# A nanobody interface on 4-hydroxybenzoyl-CoA thioesterase

The target is 4-hydroxybenzoyl-CoA thioesterase, a bacterial enzyme. The site combines parts of two helices with nearby strands and proline-rich loops, and the binder is a nanobody. Every structure and binding effect described here is computed, not measured.

Target sequence: MTERLDAYRDRLRGFLPDLLGVRLLEVSPERVTAELEVRRELCTVPGILHGGAIMAFADTLGAVATVATIPPGAGTTTIESKSNFFAPGREGTVVRGETTPLHKGRRTMTWQTRVTDPDGRLLAVVTQTQLISPPEGP

Starting nanobody: QWQLVESGGGLVQAGGSLRLSCTASGFSLSTYQMGWYRQTAGNEREWVAFITTDGITWYADSVKGRFTISRDNAKNTVYLQMNSLKPEDTAVYYCAAHSVTILLLYHWGQGTPVTVSS

Here is the predicted structure of the unmutated complex.
């Protein structure tokens, strides 16, 4: 758990998820959880978490969940993502994302991410489909 | 102390079949994603097949349609059924456990040699 989680964190370092401050908490093929601090730079006017930041947070978790499921050396890319936004994320709070599978196939996997505030209020639901590229043979 | 032990290798003529087994002791395979790999002398290990905890499978192009990976969690065993064997399949075959729910251990067995003669 700890060593594998650090490997996922290291792969994200220096890229968009790291810039956002995504903090992975649990990674498994059945569930990925993470936190995101709602810094002012991630907000829109008047100081609520930007919908685009939520989209990027959820996209990160769905991609991580896919990587945790597919063979080493396989690739993945997002081919569809849909977000529904229900409530604001307030500046200065920490939001939680929880990603679980809706479909796991050889070619595609579809994930649902629930984004909640510290009180457990549902802020957004994202569904996304990841295309899977198997490892190239010799 | 936990181990993976491969068995079922040997000498077989081209066109023949073998079934490799990989049995875990000291831990349960049920929470592990499993892979088969092979290695020829002087080369790096080559991925052959992979199976998830819930049974989704992938294969290297060189073996697709000829090899089948399966698991029997009750017997704590993963199999590689190898059909239509070719001389190019000659290698030492290793199974590996990929933990995603416990501390990451990419654990290898000792390997089982397979020789396919023309």
């Amino acid at each position: 758990m700890t060593e594998r989680l650090d490997a996922y964190r290291d792969r994200l370092r220096g890229f968009l998820p790291d810039l956002l401050g995504v903090r992975l908490l649990e990674v498994s093929p059945e569930r990925v959880t993470a936190e995101l601090e709602v810094r002012r730079e991630l907000c829109t006017v008047p100081g609520i978490l930007h919908g685009g930041a939520i989209m990027a947070f959820a996209d990160t978790l769905g991609a991580v969940a896919t990587v945790a499921t597919i063979p080493p050396g396989a690739g993945t890319t997002t081919i569809e993502s849909k977000s529904n936004f229900f409530a604001p994320g307030r500046e200065g709070t920490v939001v939680r994302g929880e990603t679980t599978p809706l479909h796991k196939g050889r070619r595609t996997m579809t994930w649902q991410t629930r984004v909640t505030d510290p009180d457990g209020r549902l802020l957004a639901v994202v569904t996304q489909t990841q295309l899977i590229s198997p490892p190239e043979g010799p | 102390q936990w181990q993976l032990v491969e068995s079922g290798g040997g000498l077989v003529q081209a066109g023949g079949s073998l079934r490799l087994s990989c049995t875990a002791s000291g831990f349960s395979l049920s929470t592990y994603q499993m892979g088969w790999y092979r290695q020829t002398a002087g080369n790096e290990r080559e991925w052959v097949a992979f199976i998830t905890t819930d049974g989704i499978t992938w294969y290297a192009d060189s073996v697709k349609g000829r090899f089948t990976i399966s698991r029997d969690n009750a017997k704590n065993t993963v199999y590689l059924q190898m059909n239509s064997l070719k001389p190019e399949d000659t290698a030492v075959y290793y199974c590996a456990a990929h933990s995603v729910t416990i501390l990451l251990l990419y654990h290898w067995g000792q390997g089982t040699p397979v020789t396919v003669s023309s």

Residues are numbered sequentially along each chain, without an antibody numbering scheme. At the start, the binder's CDR2 loop supplies much of the interface: F50 lies against target I70, P71 and P72, while D54, I56 and W58 meet the target stretch from K104 to R106. In CDR1, Q33 hydrogen-bonds to the target backbone at A68 and T69. Each variant is built on the running best and compared with it, and its edits carry forward only if it takes that place.

## CDR3 and the CDR2 salt bridge

Carrying L104V, the binder is predicted to attach about as firmly as the starting design. Neither leucine nor valine at this CDR3 position keeps a lasting contact with the target, which probably explains why shortening it matters so little.

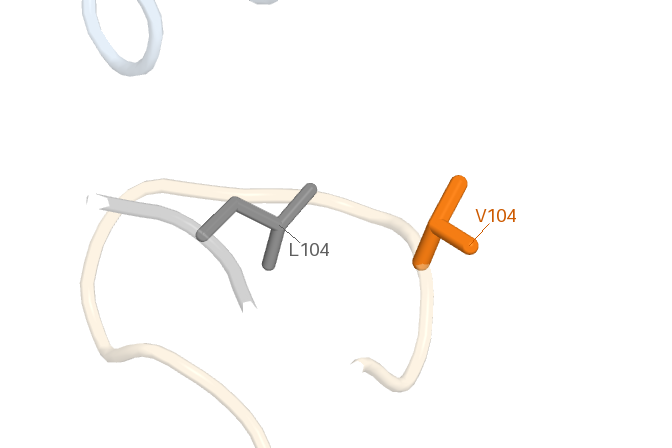
Binder edit L104V is shown with the old side chain gray and the new one orange; target residues, blue in close-ups, are too distant to appear here. In every panel, a dashed line is a polar contact in that particular model; the text goes by what most predictions agree on, which may be fewer bonds.

The model suggests that D54Y leaves affinity far lower than before. Binder D54 forms a salt bridge with target K104, despite lying near the like charge of target E30. Tyrosine removes the charge and adds a bulky ring. Either could be responsible, but the variant has no reliable placement on the target to inspect.

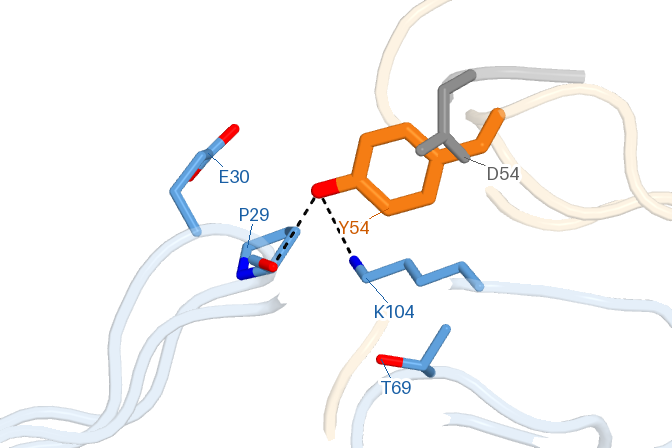
Binder edit D54Y is shown with target P29, E30, T69 and K104.

The I102D variant is predicted to bind more tightly, and becomes the running best. In CDR3, I102 has no lasting contact, whereas aspartate grazes target R4, A7 and Y8. The binder also shifts, bringing its L103 against target Y8 and V67. An acid may suit the neighbourhood of an arginine, though the gain could equally come from this new packing.

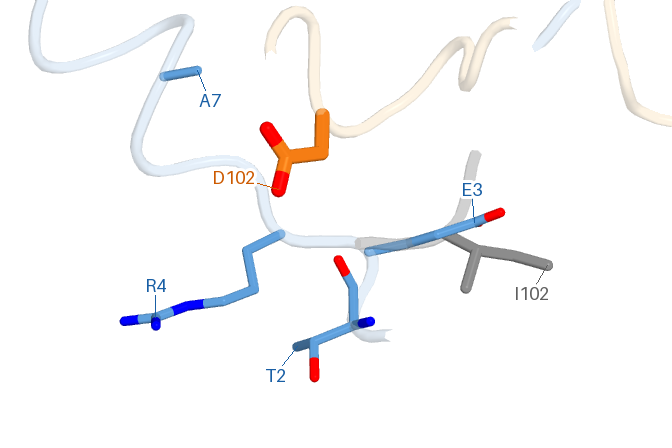
Binder edit I102D is shown with target T2, E3, R4 and A7.

## Aromatic and acidic side chains across the site

With F50I/T101V, the binder is expected to attach far less firmly. Before the edits, binder F50 covers target I70, P71 and P72, while T101 in CDR3 only brushes the target's first helix and V27. Afterwards, the complex cannot be placed with confidence. Aromatic rings stack well on prolines, so losing the ring is a plausible cause, but the two edits are not separated.

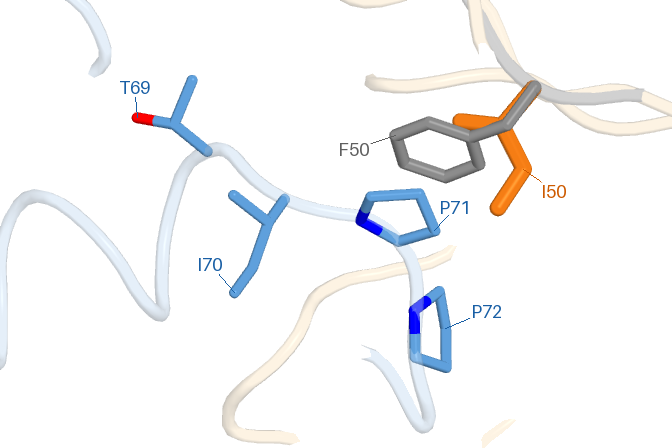
Binder edit F50I is shown with target T69, I70, P71 and P72.

Modelling puts the affinity of D54W/D102Y far below that of the running best. Both binder acids become large aromatics, removing the charge that pairs with target K104 and the one near target R4. No dependable arrangement emerges, and each edit's share of the loss is unknown.

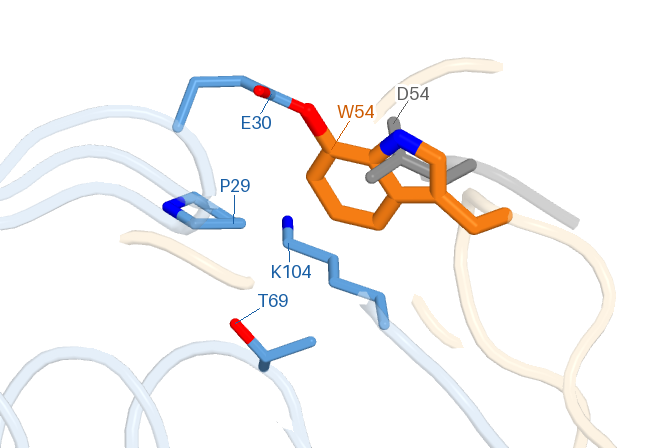
Binder edit D54W is shown with target P29, E30, T69 and K104.

The W58V/S99R variant is predicted to bind far less tightly. Binder W58 spans target I70, P71, R106 and M109 and hydrogen-bonds to the backbone of R106, while S99 in CDR3 has no stable partner. Valine offers neither tryptophan's broad surface nor its ring NH. The variant's placement is uncertain, however, and the added arginine may also contribute.

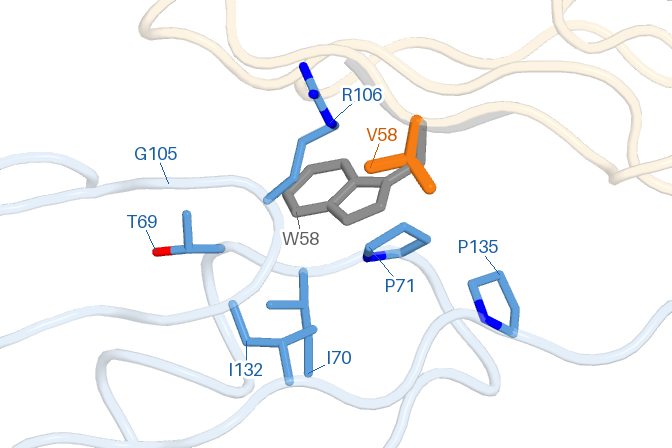
Binder edit W58V is shown with target residues including I70, P71, R106 and I132.

Carrying D54R/D102A, the binder is expected to hold the target far less firmly. Arginine puts a positive charge where the binder's acid paired with target K104, and alanine removes the acid beside the target's first helix. Repulsion is a reasonable guess, but paired edits and an unreliable structure leave it unconfirmed.

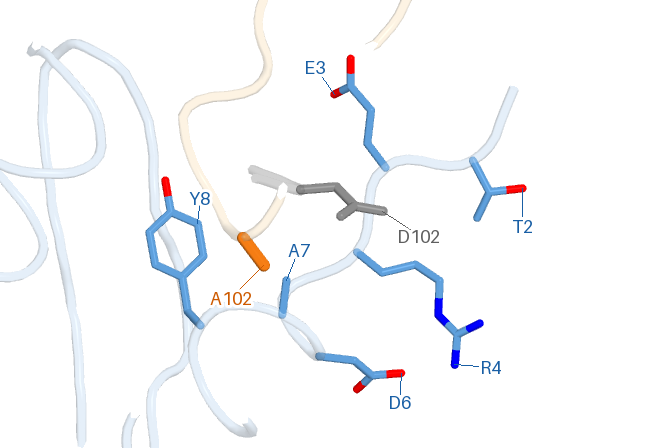
Binder edit D102A is shown with target residues including R4, A7 and Y8.

The model suggests that F50L alone leaves affinity far lower, with no trustworthy position for the binder. Leucine is still hydrophobic, but lacks the flat face that phenylalanine presents to target P71 and P72. Shape therefore seems to matter here, and losing this ring could be enough to explain F50I/T101V too.

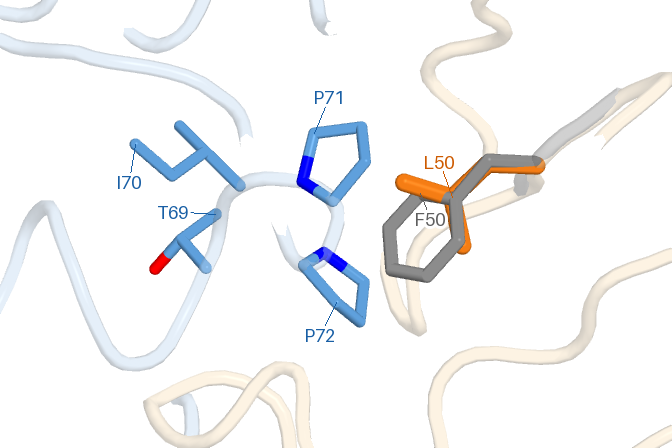
Binder edit F50L is shown with target T69, I70, P71 and P72.

## CDR2 against the target's T69 and K104 regions

The T52N variant is predicted to bind far more tightly, and becomes the running best. Binder T52 simply rests against target T69, whereas asparagine hydrogen-bonds to that residue's backbone. Its amide extends farther than threonine's hydroxyl, which may bring the bond within reach. Packing is also gained elsewhere: binder W47 meets target P71, binder D54 meets target K104, and binder I56 meets target G105.

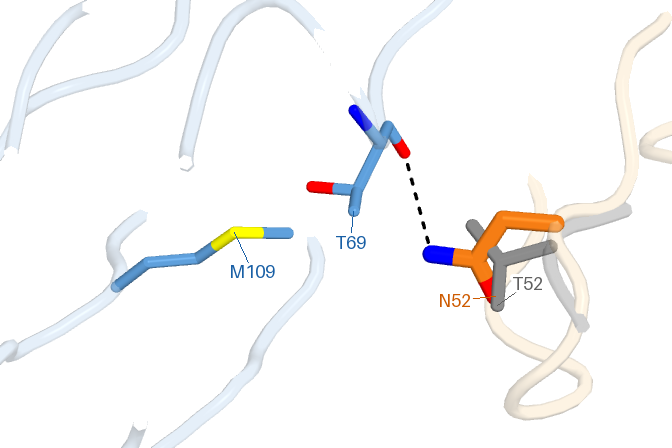
Binder edit T52N is shown with target T69 and M109.

With D54E, the binder is expected to attach less firmly. Glutamate keeps both the salt bridge and the packing with target K104, and no longer sits close to target E30, so the contacts do not explain the loss. Perhaps the longer, more flexible side chain costs more to hold in place.

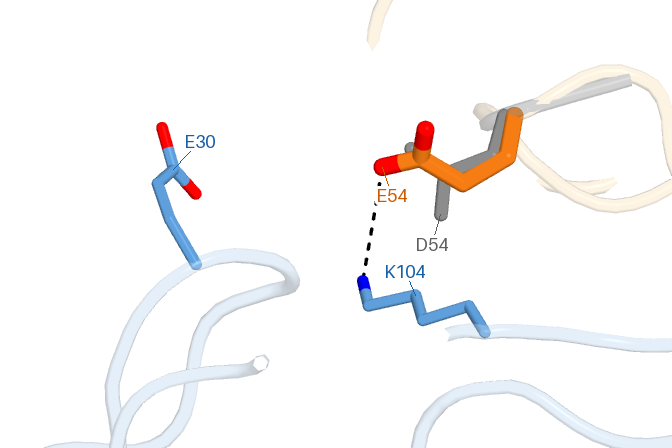
Binder edit D54E is shown with target E30 and K104.

Modelled affinity falls sharply with I56W. Like isoleucine, tryptophan lies against target K104, G105 and R106, and it adds a hydrogen bond to the backbone of K104. However, binder W58 loses its contact with target M109. The larger ring may disturb its neighbour, so a new hydrogen bond needs weighing against what changes around it.

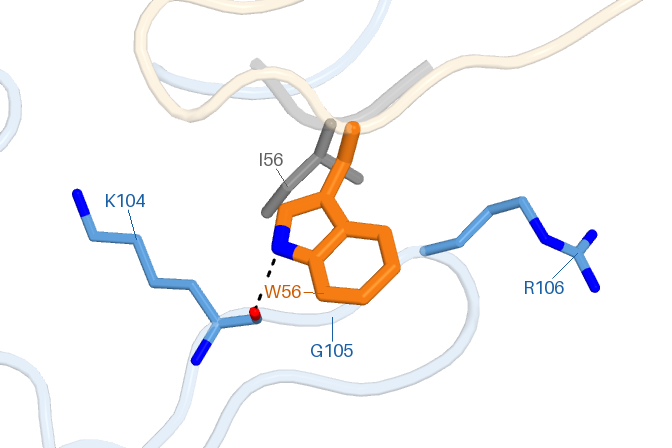
Binder edit I56W is shown with target K104, G105 and R106.

The T57Q variant is predicted to bind about as tightly as the running best, and is not kept. Both threonine and glutamine only skim target R106, suggesting that this side chain contributes little despite lying between two well-packed binder residues.

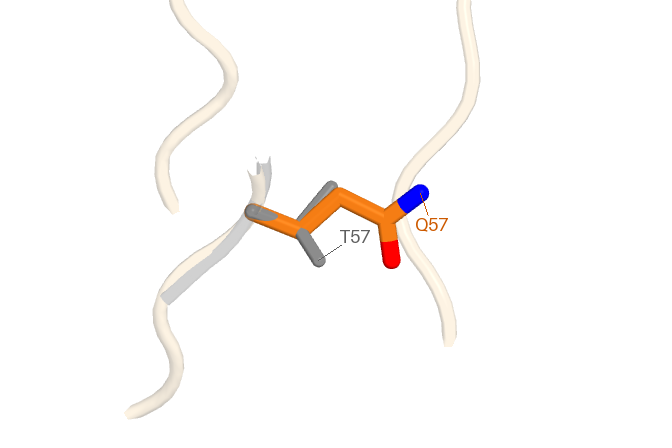
Binder edit T57Q is shown with no target residue near enough to draw.

Carrying W58I/D102Q, the binder is expected to attach far less firmly. In the running best, W58 touches target I70, P71, R106, M109 and P134 and bonds to the R106 backbone, while binder D102 grazes target R4 and A7. The variant's own contacts cannot be read reliably. Losing the broad ring is again the likelier cause, but again a second edit accompanies it.

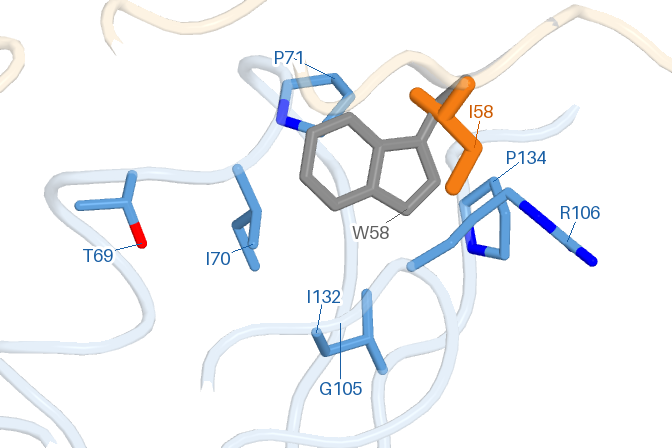
Binder edit W58I is shown with target residues including I70, P71, R106 and P134.

The model suggests that F50M leaves affinity much lower. Methionine still reaches target P71 and P72 but loses I70, and binder W47 parts from target P71. Binder Q33 also switches its hydrogen bond from the target backbone at A68 to that at I70. A flexible chain seems unable to support the surrounding contacts as the ring does.

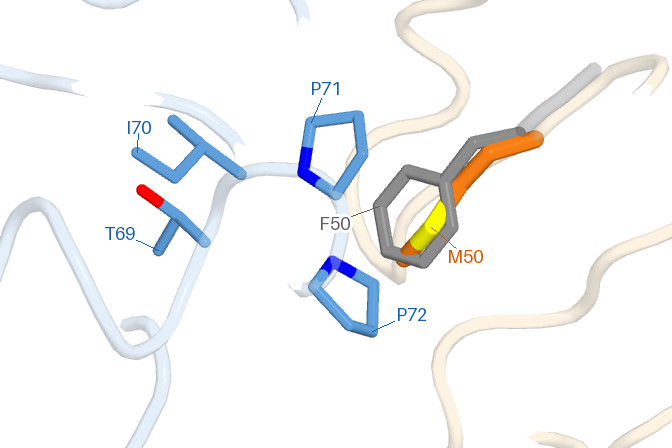
Binder edit F50M is shown with target T69, I70, P71 and P72.

## The CDR loops around target Y8, P29 and G105

The T101A variant is predicted to bind about as tightly as the running best, so threonine stays. Binder T101 lightly touches target R4, L5, Y8 and V27, whereas alanine settles against R4. The exchange appears roughly even.

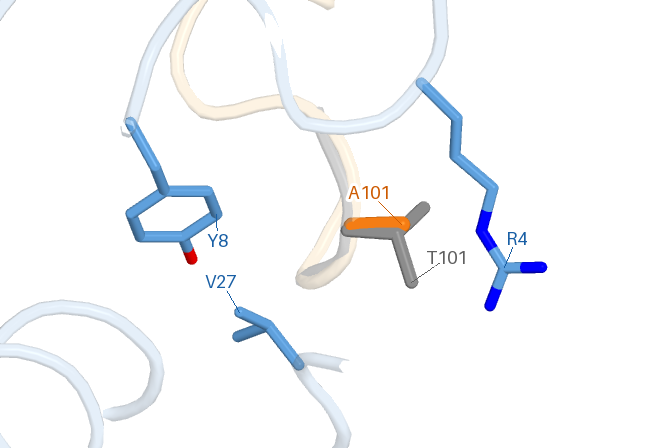
Binder edit T101A is shown with target R4, Y8 and V27.

With Q33N/V100P, the binder is expected to attach more firmly, and both edits join the running best. Binder N33 keeps the hydrogen bond to the backbone of target A68 but gives up glutamine's packing on target T69. Binder P100 retains valine's backbone hydrogen bond to target Y8, while its packing moves from target S28 and P29 to P29 and A68. Binder T101 gains a bond to the backbone of target V27. Proline may steady CDR3 in a suitable shape, although neither edit is tested alone.

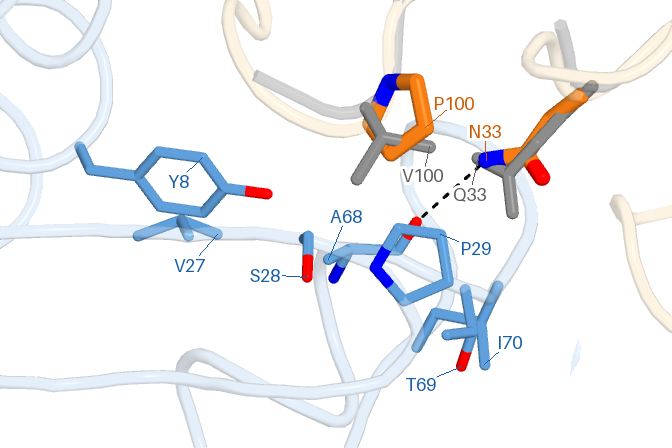
Binder edits Q33N/V100P are shown with target residues including Y8, V27, P29, A68 and T69.

Modelling indicates that P100E leaves affinity far lower than before. Glutamate keeps proline's contacts with target Y8, P29 and A68, and binder N52 gains a hydrogen bond to target T69. However, binder T101 loses its bond to target V27, and binder D54 its packing on target K104. A charge may fit poorly on this largely nonpolar patch, and the loop may also loosen.

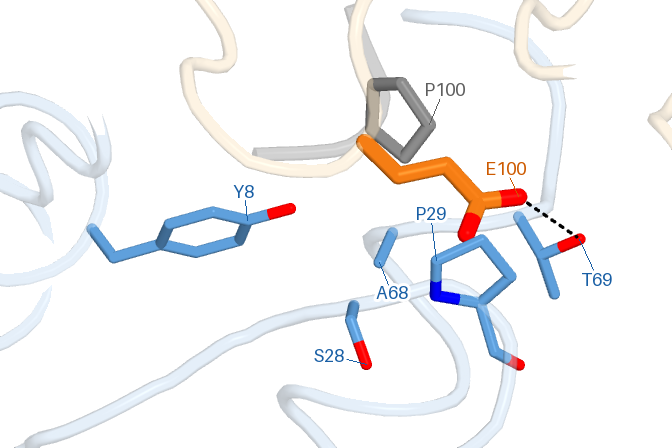
Binder edit P100E is shown with target Y8, S28, P29, A68 and T69.

The I56V variant is predicted to bind about as tightly as the running best, which stays unchanged. Valine keeps target G105 and R106 but loses K104, while binder T53 gains contact with target P29. Set beside I56W, this suggests that the position tolerates slight trimming better than added bulk.

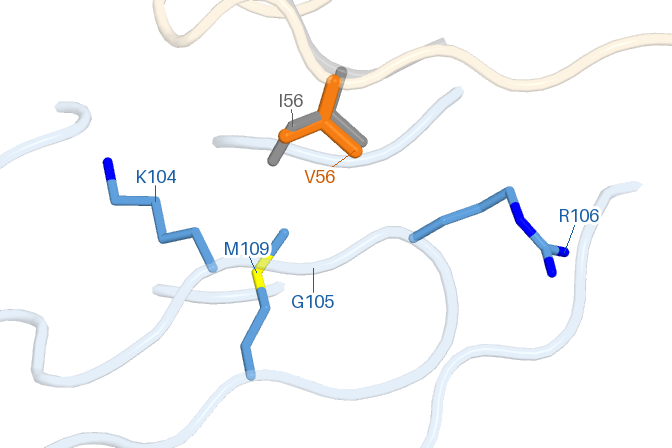
Binder edit I56V is shown with target K104, G105, R106 and M109.

## The whole interface

The best design overall carries Q33N/T52N/V100P/I102D. It is predicted to bind far more tightly than the start, and its interface is modelled with confidence.

Final sequence: QWQLVESGGGLVQAGGSLRLSCTASGFSLSTYNMGWYRQTAGNEREWVAFINTDGITWYADSVKGRFTISRDNAKNTVYLQMNSLKPEDTAVYYCAAHSPTDLLLYHWGQGTPVTVSS

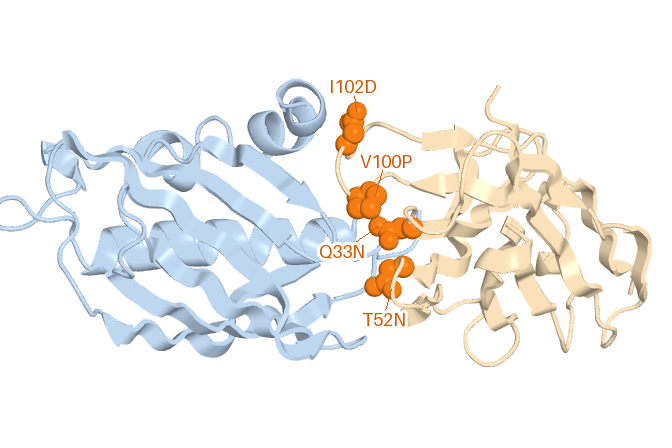
The final complex is shown with the target pale blue, the binder pale orange and the side chains that differ from the start as orange spheres.

The predictions favor a binder that lays aromatic rings on the target loop from I70 to P72. That means phenylalanine at binder position 50 and probably tryptophan at 58, though the evidence there comes only from paired edits. Nearby, they favor asparagine at 52 to reach the backbone of target T69, aspartate at 54 to pair with target K104, and a compact branched side chain at 56.

In the other loops, they favor binder P100 together with N33, and aspartate over isoleucine at 102, with binder L103 packed against target Y8 and V67. Binder positions 57, 101 and 104 tolerate the single edits tried. The changes to avoid are nonaromatic replacements at 50 and probably 58, a longer or nonacidic side chain at 54, a bulky ring at 56, and glutamate at 100.